The site on the target, an SMI1/KNR4 family protein from Gammaproteobacteria, posed a mixed chemical problem. Acidic side chains and polar loops lay beside nonpolar and aromatic residues, so a binder had to cover greasy surface while compensating polar groups for the water it displaced.

Target sequence: MNAMSKEEAIVVTRSLNLPDVVFKIIDDKVPDKLVNYFSTPMVFDLTSKEQAEYGFGKILPLWSTSNGDIVFAYDFFKDDYFSFNWSGDVMKRFPSWNELISDSISRVMEITWDEQSEDEIFQLLTDIFTPFEIKDINSIFQKILK

Starting minibinder, 74 residues: PSEAEKMLIEMILGVERDWGEDAPEEYLERLKRIETAEEGIEDIKEFMKEKRYEKMRKYLRLLRGESPEEEEEQ

Predicted starting complex, target first:
């Protein structure tokens, strides 16, 4: 892969008009309510030689899962988003921000489903995903419930 | 429990769930002695970060075709 430096990523994130929460995640300032679900992508800690071990082109790393197993990124060549693991496998592609965030909503629901009521889960999703500037969290939530 | 205490408990459970191993019992005992849940949240964030780095280094060795166990900490 060919990822930019953390400093460059912050500038690119601003130029792409991405939400402020993405800046916080890249800058290793993940808000406390998000730390169970998101982490700073460790791609920024790789040397250029280490990054070249992966077969991806130019990307903007956005975040990882809390355990770091999966990285989510913007692909400059395809103009879409995707997730990959540290074995170099592309796991999913997302044609839009909305679909990327919908995947993250589904993941949070899977983690929390057995521990809370439906109303508590929806409040949790609202707290987590409002900073991501996604429209109509309830519509996405209801689709996942079906 | 306070909202911060609930969050800290959820973070500990998330570590155990995501990595398939219990959080070290010594670390959990340290968390009981912390004056505020906010301090515990910062401590557990560093623990999680260290675990992520250990895993990343292991996967980089596998990607290079190296032995994962014998070269894990190189």
């Amino acid at each position: 892969m060919n990822a930019m430096s953390k400093e460059e990523a912050i500038v690119v994130t601003r130029s792409l008009n991405l939400p402020d929460v993405v800046f916080k995640i890249i800058d290793d300032k993940v808000p406390d309510k998000l730390v169970n679900y998101f982490s700073t992508p460790m791609v920024f800690d790789l040397t250029s030689k280490e990054q070249a071990e992966y077969g991806f082109g130019k990307i903007l790393p956005l975040w990882s899962t809390s355990n770091g197993d999966i990285v989510f990124a913007y692909d400059f060549f395809k103009d879409d988003y995707f997730s990959f693991n540290w074995s170099g496998d592309v796991m999913k592609r997302f044609p839009s921000w909305n679909e990327l965030i919908s995947d993250s909503i589904s993941r949070v629901m899977e983690i929390t489903w057995d521990e809370q009521s439906e109303d508590e889960i929806f409040q949790l999703l609202t707290d987590i995903f409002t900073p991501f500037e996604i429209k109509d969290i309830n519509s996405i939530f209801q689709k996942i419930l079906k | 429990p306070s909202e911060a205490e609930k969050m800290l408990i959820e973070m500990i459970l998330g570590v155990e769930r995501d990595w398939g191993e219990d959080a070290p019992e010594e670390y959990l005992e340290r968390l009981k002695r912390i004056e505020t849940a906010e301090e515990g949240i910062e401590d557990i964030k560093e623990f999680m970060k260290e675990k992520r780095y250990e895993k990343m280094r292991k996967y980089l060795r596998l990607l290079r075709g190296e032995s994962p166990e014998e070269e894990e900490e190189q």

Every structure and effect described here was computed, and none was measured. In the starting design, the first lead, binder helices 1 and 3 faced the target.

## Mutant 1: positions 11 and 42

The Met11→Arg + Glu42→Asp mutant looked like a worse binder than the starting design in the prediction. Met11, on helix 1, had rested against target Val35 and Asn36, while Glu42, on helix 3, sat near the like-charged target Asp32. One swap put a charge into a packing contact, and the other shortened the acid without neutralizing it. The mutant could not be placed reliably, and neither swap could be singled out.

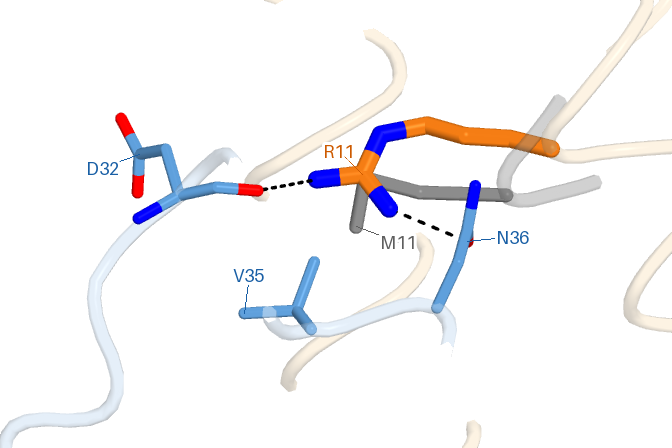
Met11→Arg is shown with the old side chain in gray, the new one in orange, and target Asp32, Val35 and Asn36 in blue. These views use one predicted model apiece and draw its polar contacts as dashes; the text follows the consensus of the predictions, so the two can differ.

## Mutant 2: positions 48 and 52

Next to the current lead, the Met48→Phe + Arg52→Gln mutant was predicted to bind far worse. On helix 3, Met48 had only grazed target Val35 and Ser66, whereas Arg52 lay along target Ser39, Asn67 and Gly68 and hydrogen-bonded to the Ser66 backbone. No dependable complex emerged. Glutamine's shorter reach, the rigid phenyl ring or both may have been responsible.

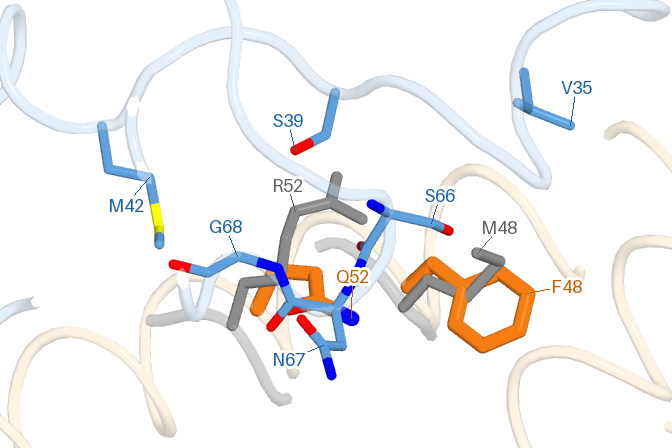
Met48→Phe + Arg52→Gln is overlaid on the earlier pose, near target Val35, Ser39, Ser66 and Asn67.

## Mutant 3: positions 56 and 59

Taken as a pair, Met56→Glu + Tyr59→Val appeared to disfavor modelled binding. Both helix 3 residues had touched target Trp86, and Met56 also reached target Met42 and Leu46. The new arrangement was uncertain, but a carboxylate is costly to bury in such a nonpolar patch, and valine offers less surface than tyrosine.

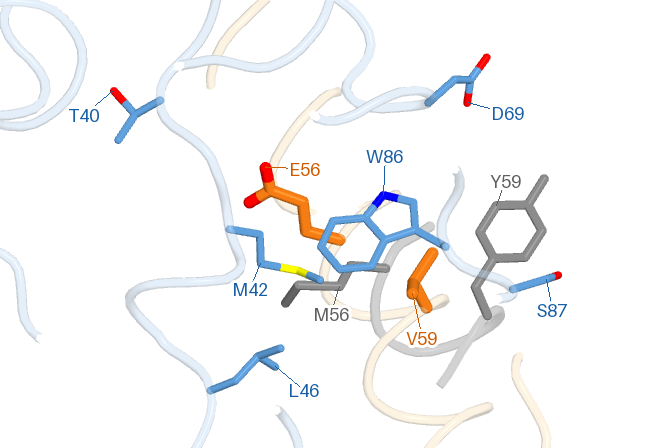
Met56→Glu + Tyr59→Val is shown with target Met42, Leu46, Asp69 and Trp86.

## Mutant 4: positions 17 and 48

Applied to the current lead, Arg17→Leu + Met48→Gln strongly disfavored predicted binding. Arg17, on helix 1, had leaned on target Ile111, and Met48 had made only glancing contact. The mutant found no convincing position on the target. Leucine could in principle pack against isoleucine, so the old contacts did not readily explain the size of the loss.

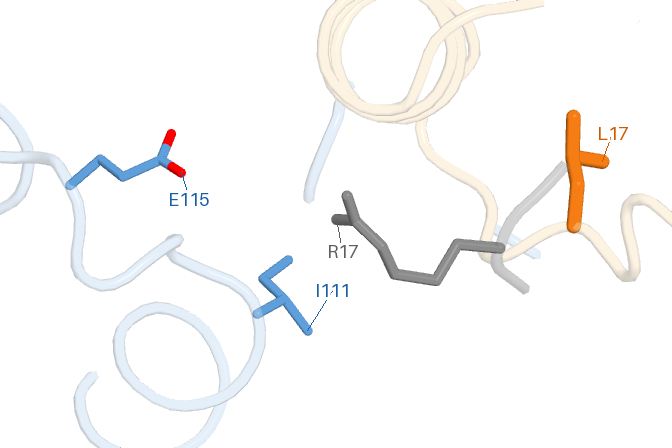
Arg17→Leu is shown with target Ile111 and Glu115.

## Mutant 5: position 45

The Lys45→Ala mutant's computed affinity was lower than that of the current lead. Lys45, on helix 3, had formed a salt bridge with target Asp32 and lain against target Val35. Alanine has neither the charge nor the reach, which probably explained the decline, although its own contacts were unresolved.

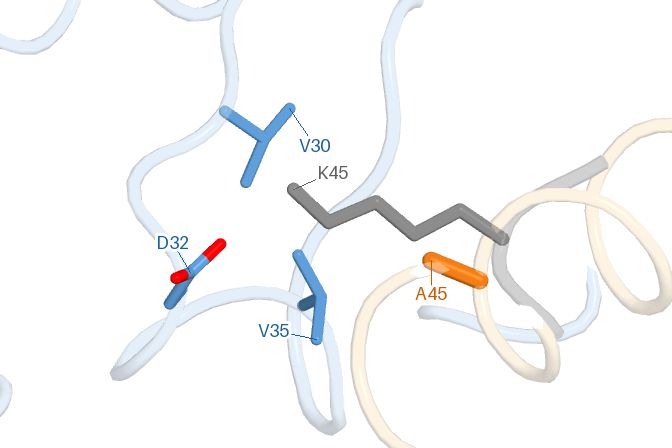
Lys45→Ala is shown with target Val30, Asp32 and Val35.

## Mutant 6: position 45

With Lys45→Arg, the binder was predicted to hold the target more firmly. Arginine gave up the packing against target Val35, kept the Asp32 salt bridge and added a hydrogen bond to the Val30 backbone. Its branched guanidinium group can serve an acid and a backbone carbonyl together, a plausible advantage over lysine. Binder Arg17 and Asp18 also gained hydrogen bonds to target Ser66. This mutant became the current lead.

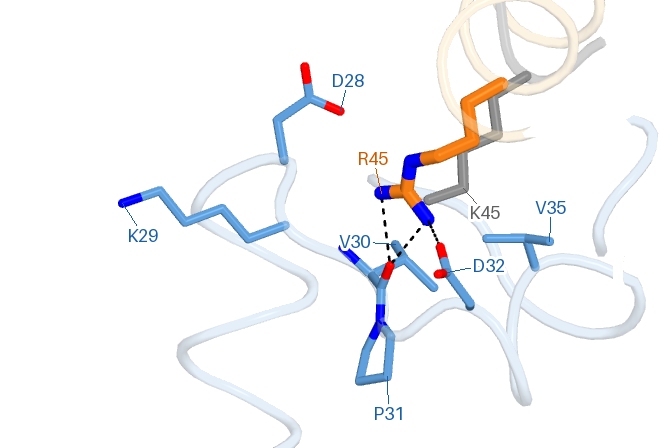
Lys45→Arg is shown with target Asp28 through Asp32, and Val35.

## Mutant 7: position 64

The Arg64→Met mutant looked like a much worse binder than the current lead when modelled. Arg64, late in helix 3, had paired with target Glu50. Methionine is also long and flexible, so the missing charge was the likeliest cause, though no trustworthy structure was available to confirm it.

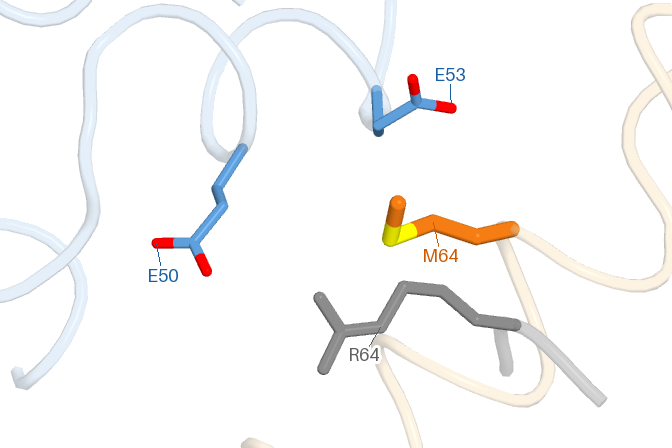
Arg64→Met is shown with target Glu50 and Glu53.

## Mutant 8: position 17

Next to the current lead, the Arg17→Thr mutant was expected to bind far worse. In this lead, Arg17 hydrogen-bonded to target Ser66 and the Asn36 backbone while touching Ile111. The mutant's placement was unclear, but threonine was probably too short to span those partners, and its branched side chain also suits helices poorly.

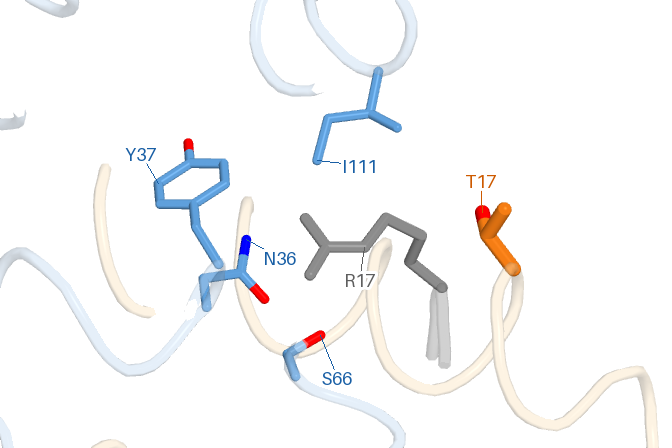
Arg17→Thr is shown with target Asn36, Tyr37, Ser66 and Ile111.

## Mutant 9: position 19

Taken on its own, Trp19→Ser appeared to weaken predicted binding sharply. The indole of Trp19, on helix 1, had covered target Asn67. With serine, no well-defined complex was obtained, suggesting that a broad side chain was needed to meet this loop or to support the binder's own fold.

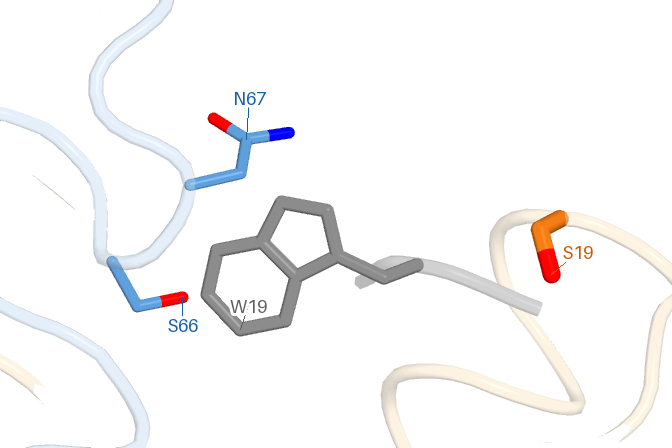
Trp19→Ser is overlaid on the earlier pose, beside target Ser66 and Asn67.

## Mutant 10: positions 45 and 55

Applied to the current lead, Arg45→Tyr + Lys55→His heavily disfavored computed binding. Each helix 3 residue had combined a salt bridge with a backbone hydrogen bond: Arg45 with target Asp32 and Val30, and Lys55 with target Asp69 and Asn67. Largely neutral rings would be poor partners for those acids. The new geometry was unreliable, and this mutant did not separate the swaps.

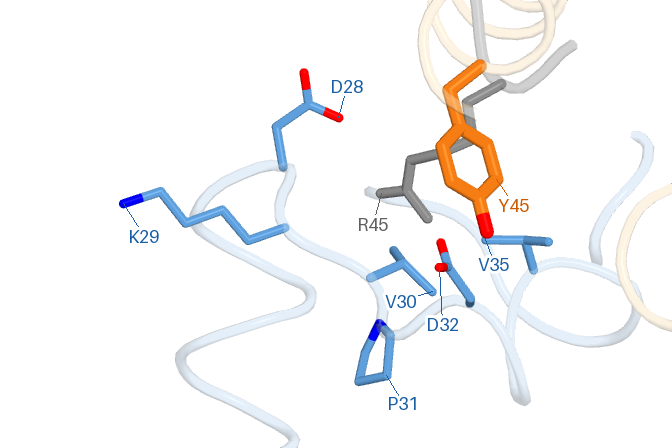
Arg45→Tyr is overlaid on the earlier pose, near target Val30, Asp32 and Val35.

## Mutant 11: position 59

The Tyr59→Ala mutant's predicted affinity fell below that of the current lead. Alanine still touched target Trp86 but could not keep tyrosine's hydrogen bond to target Asp69. Elsewhere, binder Leu60 gained contact with target Glu50, binder Met7 left target Lys33, and binder Arg17 and Asp18 lost their bonds to target Ser66. The cost may therefore have been both local and distant.

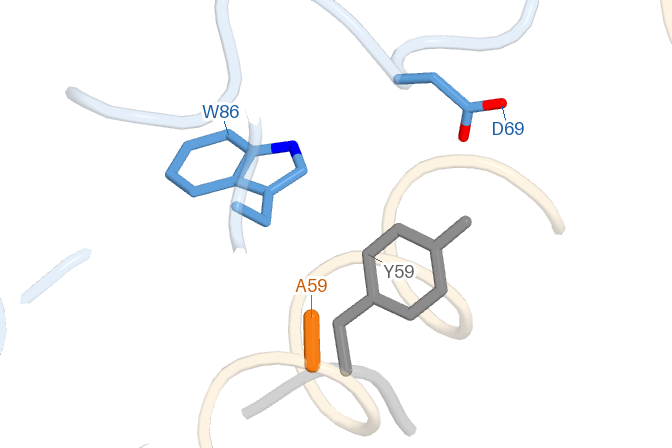
Tyr59→Ala is shown with target Asp69 and Trp86.

## Mutant 12: positions 17 and 64

With Arg17→Phe + Arg64→Ala, the modelled binder held the target far less firmly. No credible binding mode remained. Phenylalanine could not reproduce the hydrogen bonds to target Asn36 and Ser66, nor alanine the salt bridge to target Glu50. The result agreed with the earlier single swaps at both positions.

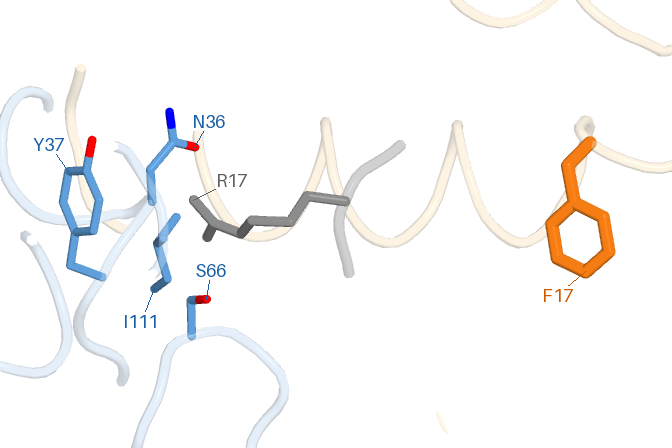
Arg17→Phe is overlaid on the earlier pose, with target Asn36, Tyr37, Ser66 and Ile111.

## Mutant 13: position 45

The Arg45→Tyr mutant looked like a far worse binder than the current lead in the prediction. This swap was thus damaging even without Lys55→His. Arginine had engaged target Asp32 and the Val30 backbone, whereas the tyrosine mutant had no settled placement. Together with the alanine result, this pointed to a need for positive charge that bulk could not meet.

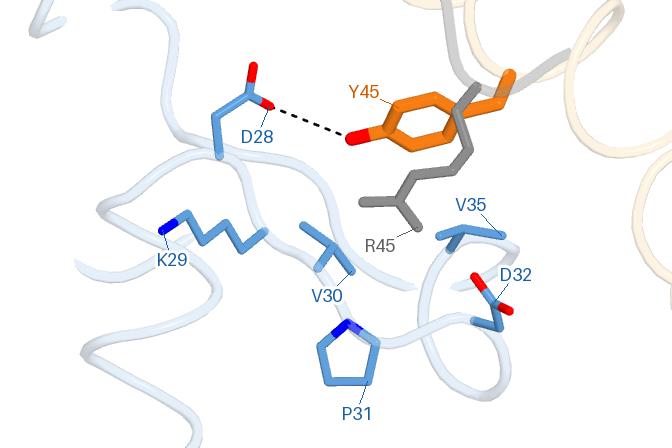
Arg45→Tyr is shown with target Asp28 through Asp32, and Val35.

## Mutant 14: positions 52 and 60

Next to the current lead, the Arg52→Ala + Leu60→Ile mutant was computed to bind far worse. Ala52 kept only target Gly68, losing Ser39, Met42, Asn67 and the bond to the Ser66 backbone. Ile60, on helix 3, retained target Leu46 and Tyr54 and added Glu50 and Glu53.

The binder also shifted. Its Lys6 and Ile9 met target Trp113, its Met7 moved from target Asp32 and Lys33 to Asn36, and its Glu10 lost a backbone hydrogen bond to target Asn36. Removing Arg52 may have freed this movement, but neither swap was tested alone.

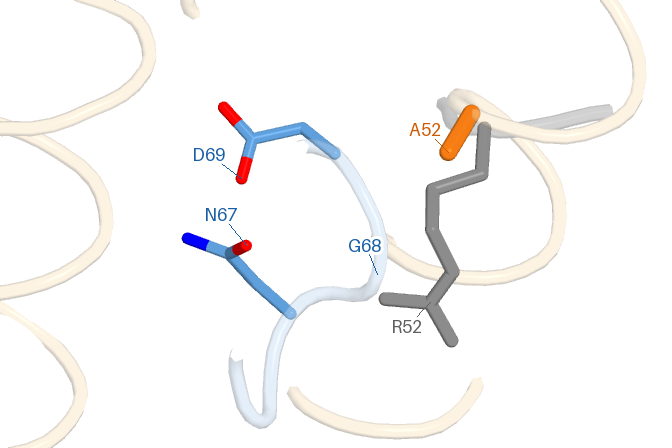
Arg52→Ala is shown with the old binder laid onto the new pose, beside target Asn67, Gly68 and Asp69.

## Mutant 15: positions 19 and 60

Taken together, Trp19→Phe + Leu60→Arg appeared to favor predicted binding. Phe19 preserved the aromatic contact with target Asn67. Where Leu60 had simply touched target Leu46 and Tyr54, Arg60 lay against Leu46 and Glu50, formed salt bridges with Glu50 and Glu53, and hydrogen-bonded to Tyr54. A nonpolar stem with a charged tip seemed suited to this boundary, although the gain could not be assigned to either swap.

Binder Asp18 also settled against target Ser66, binder Met7 left target Lys33, and binder Glu42 was no longer close to target Asp32. Both swaps were carried forward.

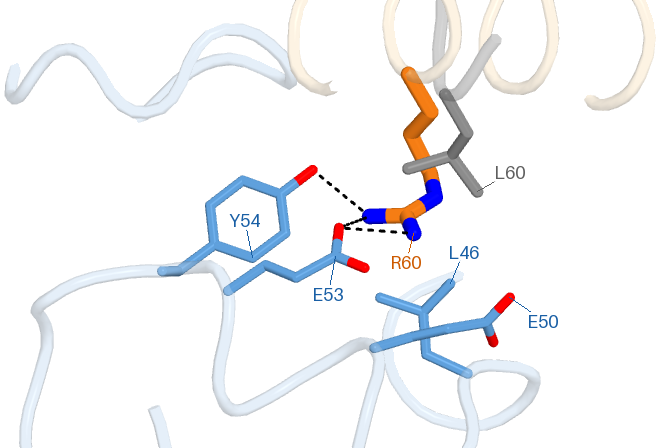
Leu60→Arg is shown with target Leu46, Glu50, Glu53 and Tyr54.

## Mutant 16: positions 24 and 48

Applied to the current lead, Pro24→Lys + Met48→Arg favored modelled binding. Met48 had merely brushed target Val35 and Asn36. Arg48 packed against Val35 and hydrogen-bonded to the target's Ser66 backbone, while binder Arg52 lost its own bond there. Position 24, on helix 2, had no persistent target contact before or after. Arg48 offered the more direct explanation, but an effect of Lys24 on fold or charge was not excluded. Both swaps were kept.

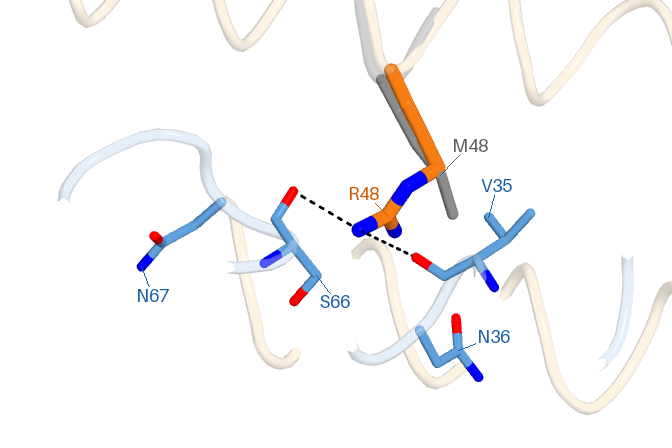
Met48→Arg is shown with target Val35, Asn36, Ser66 and Asn67.

## The resulting design

The best design overall carried Trp19→Phe + Pro24→Lys + Lys45→Arg + Met48→Arg + Leu60→Arg. It was predicted to bind far better than the starting design, with a confidently modelled interface.

Final sequence: PSEAEKMLIEMILGVERDFGEDAKEEYLERLKRIETAEEGIEDIREFRKEKRYEKMRKYRRLLRGESPEEEEEQ

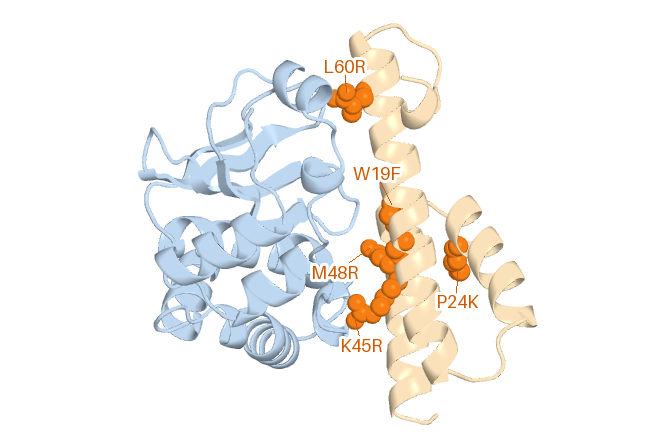
The final complex is shown with the target in pale blue, the binder in pale orange, and side chains that differ from the start as orange spheres.

The predictions favored long, positive side chains along binder helix 3, facing the target's acids. Arg45 met target Asp32 and the Val30 backbone, and Arg60 and Arg64 served the target's Glu50 and Glu53 patch. Binder Lys49 and Lys55 paired with target Asp28 and Asp69, though neither was tested alone. Among these charges, binder Met56 and Tyr59 supplied nonpolar surface for the target patch of Met42, Leu46 and Trp86.

Around the target's Ser66 loop, the favored designs had arginine at binder positions 48 and 52 and an aromatic ring at 19, with Arg17 reaching target Ile111. Single swaps argued against removing the charge at 17, 45 or 64, or cutting away the rings at 19 and 59. Paired swaps argued more tentatively against shortening Arg52 or placing a charge at 11 or 56.